User: The target is the DUF1292 domain-containing protein from Eggerthia catenaformis.

Target sequence: MPKQIQTMTFDNKTYEIIGIFEYEEKEYIALLTNDKKEDVYLFEYYQENNHYELFDIPDDIFDDVAEEFEFIVENQLFD

Starting minibinder: NLRIVVDEDRNIFRAEVGGEVVEREINLTESSVAEMERFRDEFLAELRARGFSEENIQVVRAVIESLIAAKARQ

Co-folded model of the target and the binder:
């Protein structure tokens, strides 16, 4: 089952991809659905050249990754 | 456990949950937005036919829609 973090509303439009970020030497991607602009999905992200993979984040670290994402968003949106 | 694979050199889009795999060919570089929207609808219909959960389908939909949005900004 993919996991999602608590919903957030962004002024001036929803994001289709919110971004890719690094946490503890791994990359993660945040996706916002267009038909539910309050839902954000987080995945571990792997890229090698033109090959991309998204994986479920292990349950035991998901909250830590989600906290890092929220910190990034807050600093980008309220700066 | 959902895994999504996008390979632009091989023109592959693949979604995997457990032992279920749905893989289709799509040239993301050359496809128009309209072609990608058609691909989205067909791919998601196949996921539904294979019994993917609605939660997994919505994630795959989000990935494809992100690719469409990126194309539209080019």
């Amino acid at each position: 089952m993919p996991k999602q973090i608590q919903t957030m509303t962004f002024d001036n439009k929803t994001y289709e991809i919110i971004g890719i970020f690094e946490y503890e030497e791994k990359e993660y991607i945040a996706l916002l659905t267009n038909d539910k602009k309050e839902d954000v999905y987080l995945f571990e992200y792997y890229q090698e050249n033109n090959h991309y993979e998204l994986f479920d984040i292990p349950d035991d670290i998901f909250d830590d990754v989600a906290e890092e994402f929220e910190f990034i968003v807050e600093n980008q949106l309220f700066d | 456990n959902l895994r999504i694979v996008v390979d632009e050199d091989r023109n592959i889009f693949r979604a995997e949950v457990g032992g279920e795999v749905v893989e289709r060919e799509i040239n993301l570089t050359e496809s128009s937005v309209a072609e990608m929207e058609r691909f989205r609808d067909e791919f998601l219909a196949e996921l539904r036919a294979r019994g993917f959960s609605e939660e997994n389908i919505q994630v795959v939909r989000a990935v494809i829609e992100s690719l469409i949005a990126a194309k539209a900004r080019q």

Expert: Every structure and outcome here is a computational prediction, and none is a laboratory measurement.

User: What's the likely effect of N1R+I4F on the binder?

Expert: Likely a large loss in binding. In the starting design, binder N1 grazes target M1 and D56, while I4, in the first strand, forms a backbone hydrogen bond with target L54. The new design cannot be placed reliably, and neither change can be blamed alone.

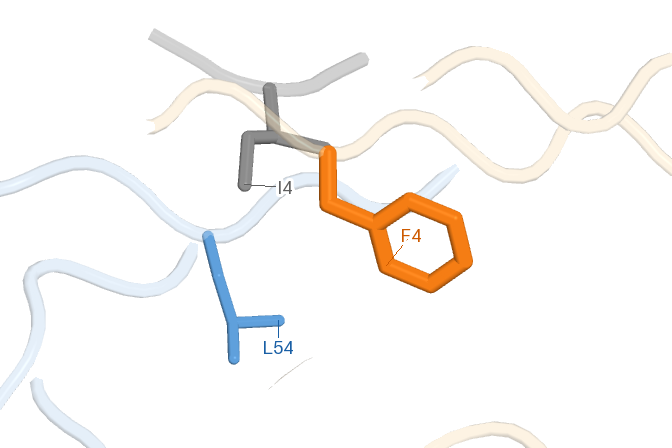
Close-up of I4F by target L54, with the old side chain gray, the new one orange and target residues blue. The close-ups each come from a single predicted structure, whose polar contacts are dashed; some don't hold up in repeat predictions, and the text doesn't count them.

User: True or false: relative to the parent, the best design so far, E8I would favor binding.

Expert: False; predicted binding is about the same, so the parent stays. Like the glutamate, isoleucine in this loop makes a backbone hydrogen bond to target N50 and rests against N50 and Y52, though binder V6 loses its packing with Y52. The charge at position 8 seems dispensable.

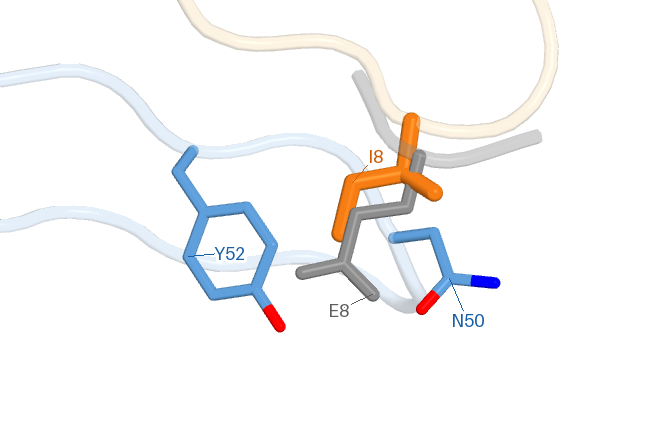
Close-up of E8I with target N50 and Y52.

User: Give me a call on D9H: keep, cut, or indifferent?

Expert: Cut; predicted binding worsens. The binder's loop residue D9 lies against target N50 and hydrogen-bonds to it. Histidine leaves the placement uncertain, perhaps because a ring cannot reproduce the geometry of a short carboxylate.

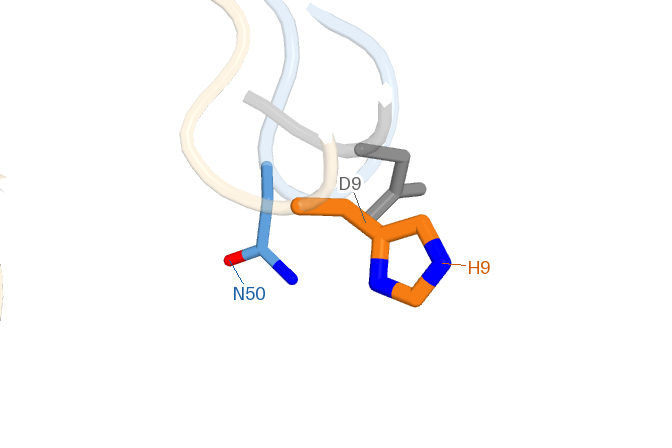
Close-up of D9H with target N50.

User: What should I expect from E55R+A62V?

Expert: Likely a gain in binding, making this the new parent. Both positions lie in the binder's second helix. E55 only brushes target M1 and P2, whereas arginine forms a salt bridge with target D56. Valine turns A62's faint contact with target L31 and T33 into packing against both, plus Y41. Binder S66 loosens from target I17. Charge pairing and fuller packing could each contribute.

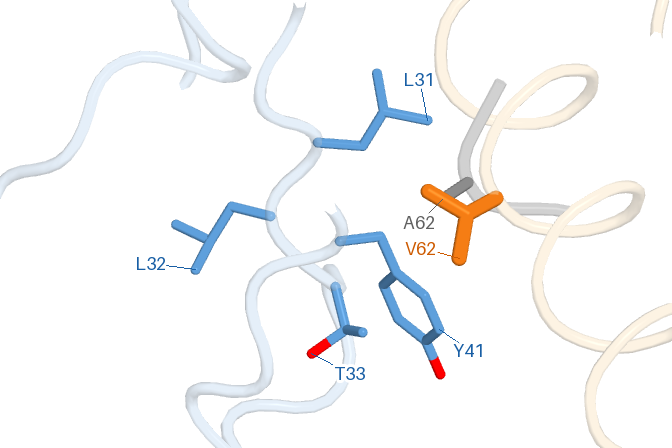
Close-up of A62V with target L31, L32, T33 and Y41.

User: True or false: I4E+E65K would favor binding.

Expert: False; it is predicted to disfavor binding strongly, and no dependable arrangement emerges. In the parent, I4 pairs with target L54, while E65 in the second helix has no lasting contact. That makes position 4 the likelier cause, though the changes come together.

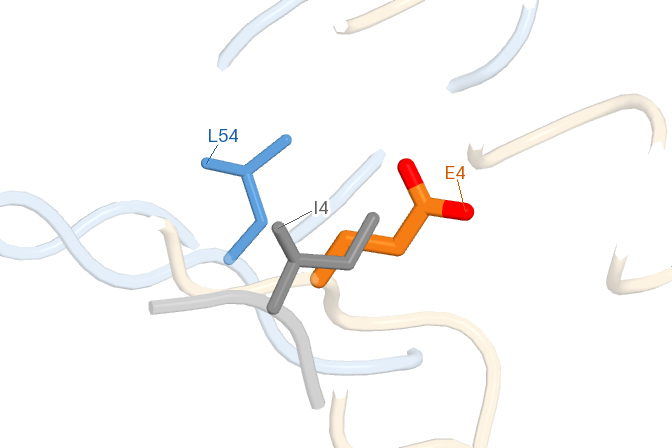
Close-up of I4E by target L54, with the variant laid onto the parent's pose.

User: Keep, cut, or indifferent on L2M+E8Q?

Expert: Indifferent; predicted binding is flat. The binder's M2 retains the leucine's backbone hydrogen bonds to target D56, and Q8 preserves the contacts with target N50 and Y52. Both loop positions work partly through the backbone, which may explain the tolerance.

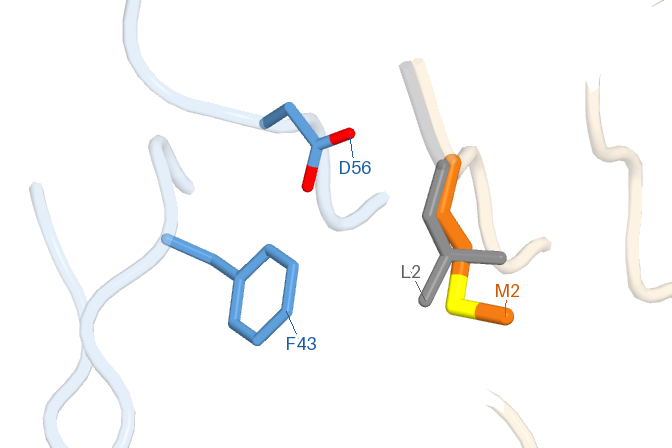
Close-up of L2M with target F43 and D56.

User: What's the likely effect of L2R+Q58K?

Expert: Likely a large loss in binding. The parent's L2 bonds to target D56, and Q58, in the second helix, skims target Y41. With both changed, the binder finds no convincing position. The contacts don't show why, but adding positive charge evidently isn't enough, even against this acidic target.

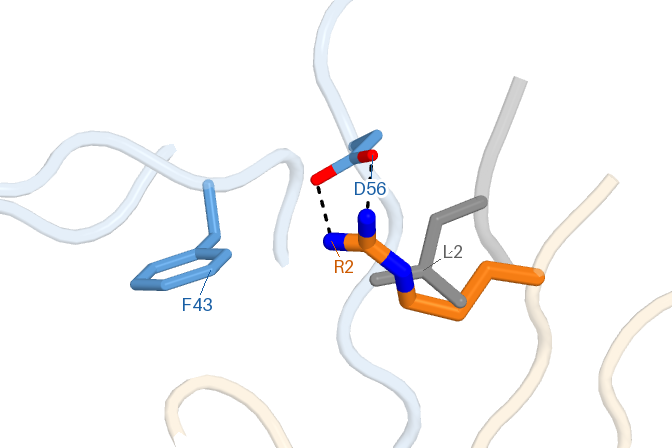
Close-up of L2R with target F43 and D56.

User: True or false: A69V would favor binding.

Expert: False; predicted binding is essentially unaffected. A69, late in the binder's second helix, has no persistent partner in this parent. Valine reaches target I17, and binder S66 settles against I17 too, yet the extra contact brings no clear benefit.

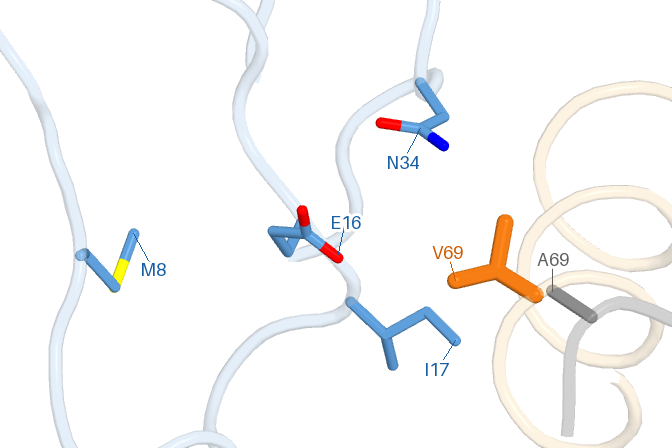
Close-up of A69V with target M8, E16, I17 and N34.

User: What's your call on I4K?

Expert: Cut; predicted binding worsens. The binder adopts a different pose, where K4 has no stable target contact and the backbone bond to target L54 is gone. Lysine has the same backbone groups, so isoleucine's branched, nonpolar side chain presumably helps hold the strand in place. That would also fit the results with phenylalanine and glutamate.

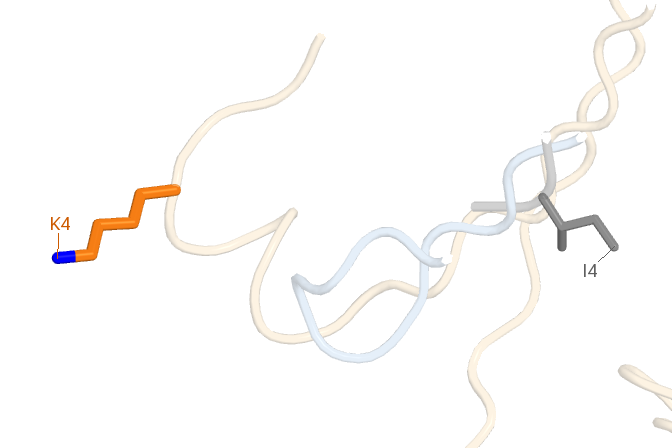
Close-up of I4K, with the parent laid onto the new pose and no target residue near enough to draw.

User: How is E8M+D9E likely to fare?

Expert: Likely a large loss in binding. Both loop residues meet target N50 in the parent, and E8 also touches target Y52, but the new complex is too uncertain to read. Since position 8 tolerates isoleucine and glutamine, I suspect D9E, which keeps the charge but lengthens the side chain.

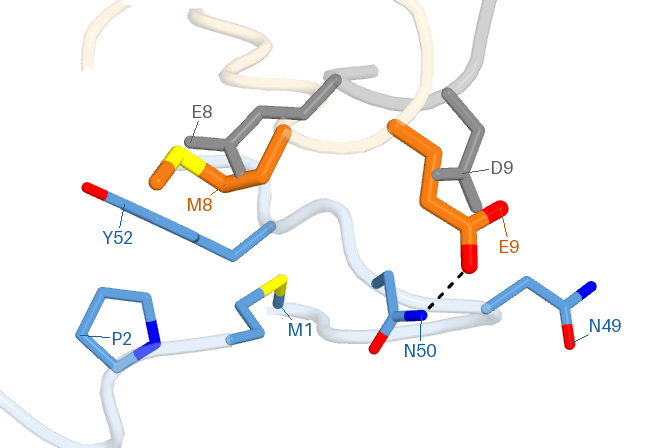
Close-up of E8M+D9E with target M1, P2, N49, N50 and Y52.

User: True or false: D9Y would favor binding.

Expert: False; it is predicted to disfavor binding sharply. Tyrosine gives up the aspartate's hydrogen bond and only grazes target N50. Alongside histidine and glutamate, this suggests that the loop needs aspartate's short reach.

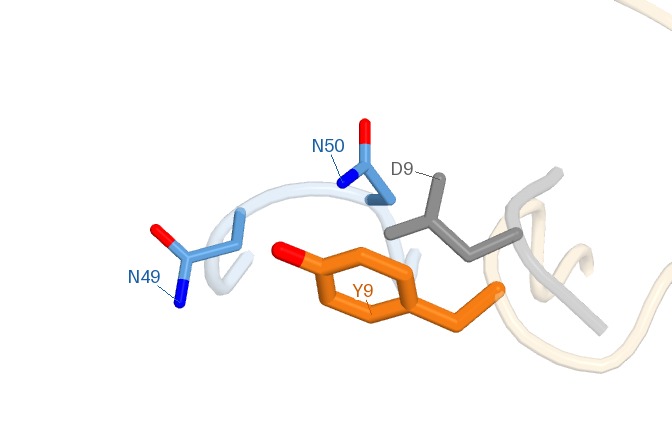
Close-up of D9Y with target N49 and N50.

User: Give me a call on E8G+S66A.

Expert: Cut; predicted binding worsens greatly, with no trustworthy pose. Glycine removes the side chain that rests on target N50 and Y52, and may make the loop too flexible. Alanine trims a helix serine that only brushes target I17. Their effects cannot be separated.

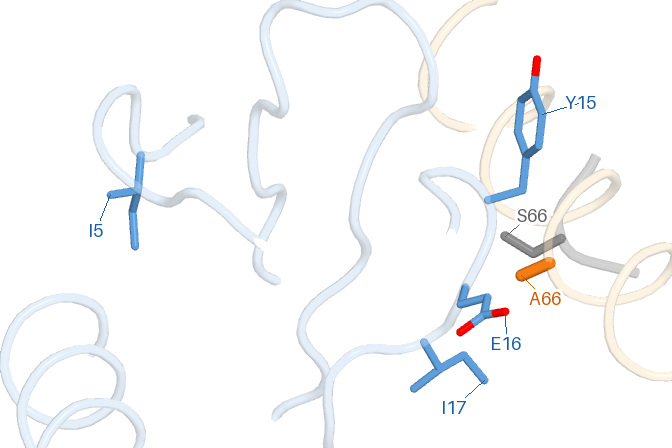
Close-up of S66A with target I5, Y15, E16 and I17.

User: What's the likely effect of R38A+V63I?

Expert: Likely no real change in binding. Position 38, in the binder's first helix, has no regular target contact either way. In the second helix, isoleucine firms up V63's light touch on target L31 and L54, and binder S66 meets target I17. The contacts don't explain why this earns nothing, and the parent stays.

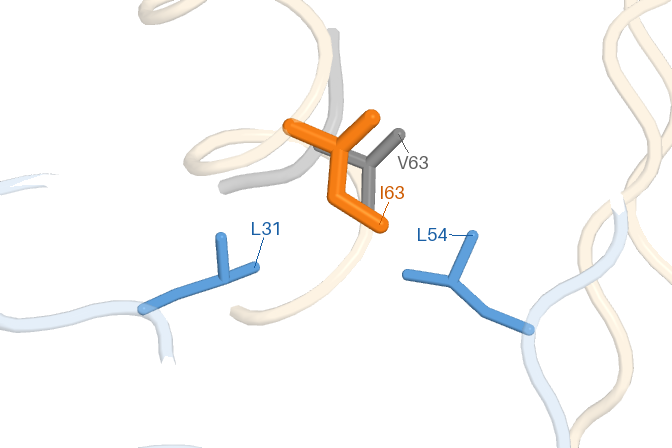
Close-up of V63I with target L31 and L54.

User: True or false: Q58E+S66V would favor binding.

Expert: True, by prediction, and this becomes the parent. Both helix positions go from glancing contact to packing, E58 against target Y41 and V66 against target I17. Valine plausibly suits that nonpolar neighbor, while E58 comes close to the like-charged target D35. Binder E37 and A69 also gain contact with target F10 and M8, respectively, and binder E65 hydrogen-bonds to target Y15. Neither change gets sole credit.

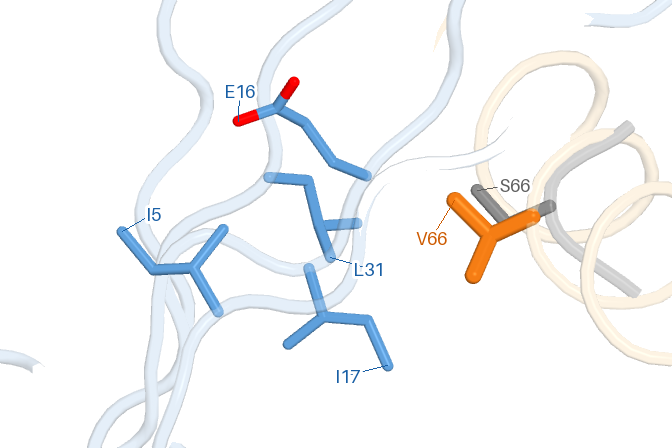
Close-up of S66V with target I5, E16, I17 and L31.

User: Keep, cut, or indifferent on V59N?

Expert: Keep; predicted binding improves, giving a new parent. Valine in the second helix touches target Y41 and F43; asparagine keeps only F43, and the pose shifts. Binder L2 now nestles against target D56, V63 against target F43, and V66 against target L31. The E37 contact and E65 hydrogen bond disappear, and binder R55 trades target D56 for D59. The benefit may come from reseating the helix.

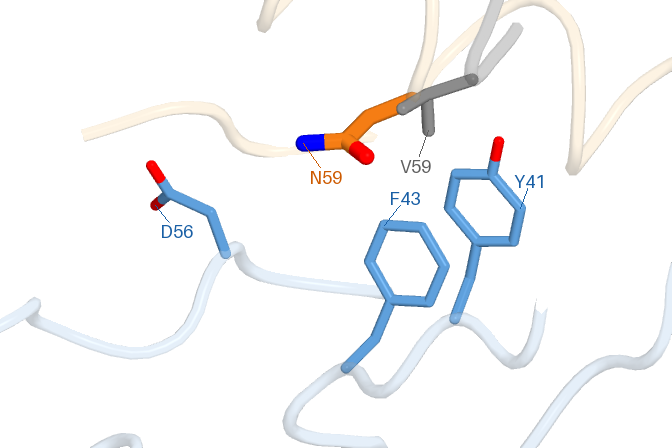
Close-up of V59N with target Y41, F43 and D56.

User: What should I expect from R55Y+V63M?

Expert: Likely a large loss in binding. Tyrosine forfeits R55's salt bridge with target D59 and finds no replacement. Methionine touches target L54, where V63 sits against F43, and binder N1 replaces L2 in packing against target D56. The missing charge pair or the altered helix packing could be responsible.

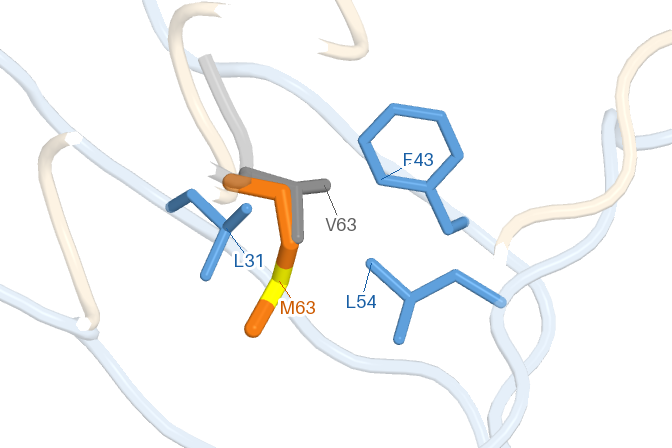
Close-up of V63M with target L31, F43 and L54.

User: True or false: E8S+E65R would favor binding.

Expert: False; it is predicted to disfavor binding. Serine keeps the backbone bond to target N50 but loses target Y52, as does binder V6. At position 65, arginine exchanges packing on target Y15 for a salt bridge with target D35. That bridge apparently doesn't make up for the lost aromatic contacts.

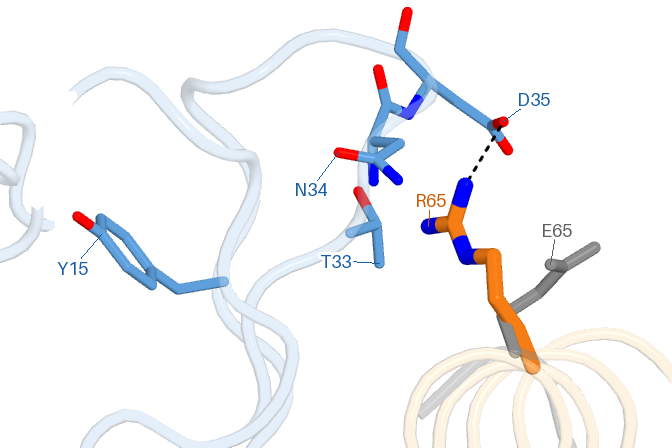
Close-up of E65R with target Y15, T33, N34 and D35.

User: Which design is best overall?

Expert: The one carrying E55R+Q58E+V59N+A62V+S66V. It is predicted to bind far better than the start, with a confidently modelled interface.

Its sequence: NLRIVVDEDRNIFRAEVGGEVVEREINLTESSVAEMERFRDEFLAELRARGFSERNIENVRVVIEVLIAAKARQ

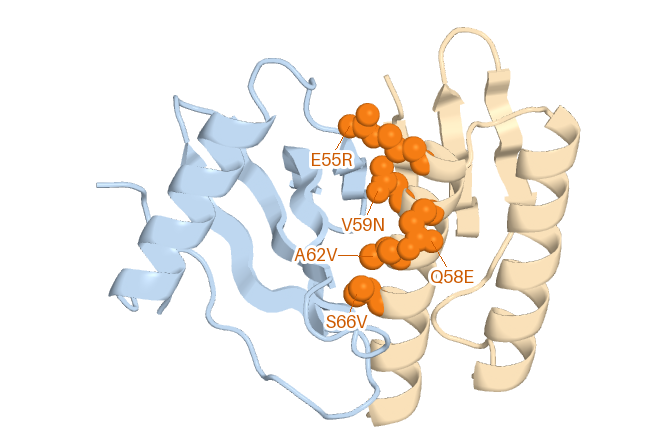
The whole final complex, with the target pale blue, the binder pale orange and side chains that differ from the start as orange spheres.

User: What does this target want from a binder?

Expert: The predictions favor a paired strand backed by a helix. Binder L2, I4, V6 and E8 make backbone bonds to target D56, L54, Y52 and N50, respectively, while binder R3 pairs with target E53 and D7 with target H51. They favor isoleucine at 4, aspartate at 9, leucine or methionine at 2, and a side chain at 8 long enough to reach target Y52.

On the helix, they favor compact nonpolar residues: V62 against target L31, T33 and Y41, V63 against F43, and V66 against L31. Binder E58 and N59 supply polar side chains beside target Y41 and F43, and E65 rests on target Y15. Binder R55, R61 and R73 pair with target D59, D35 and E16, respectively.

The clearest things to avoid are lysine at 4 and bulky rings at 9. Paired changes also caution against other replacements at those positions, arginine at 2, glycine or serine at 8, and losing R55.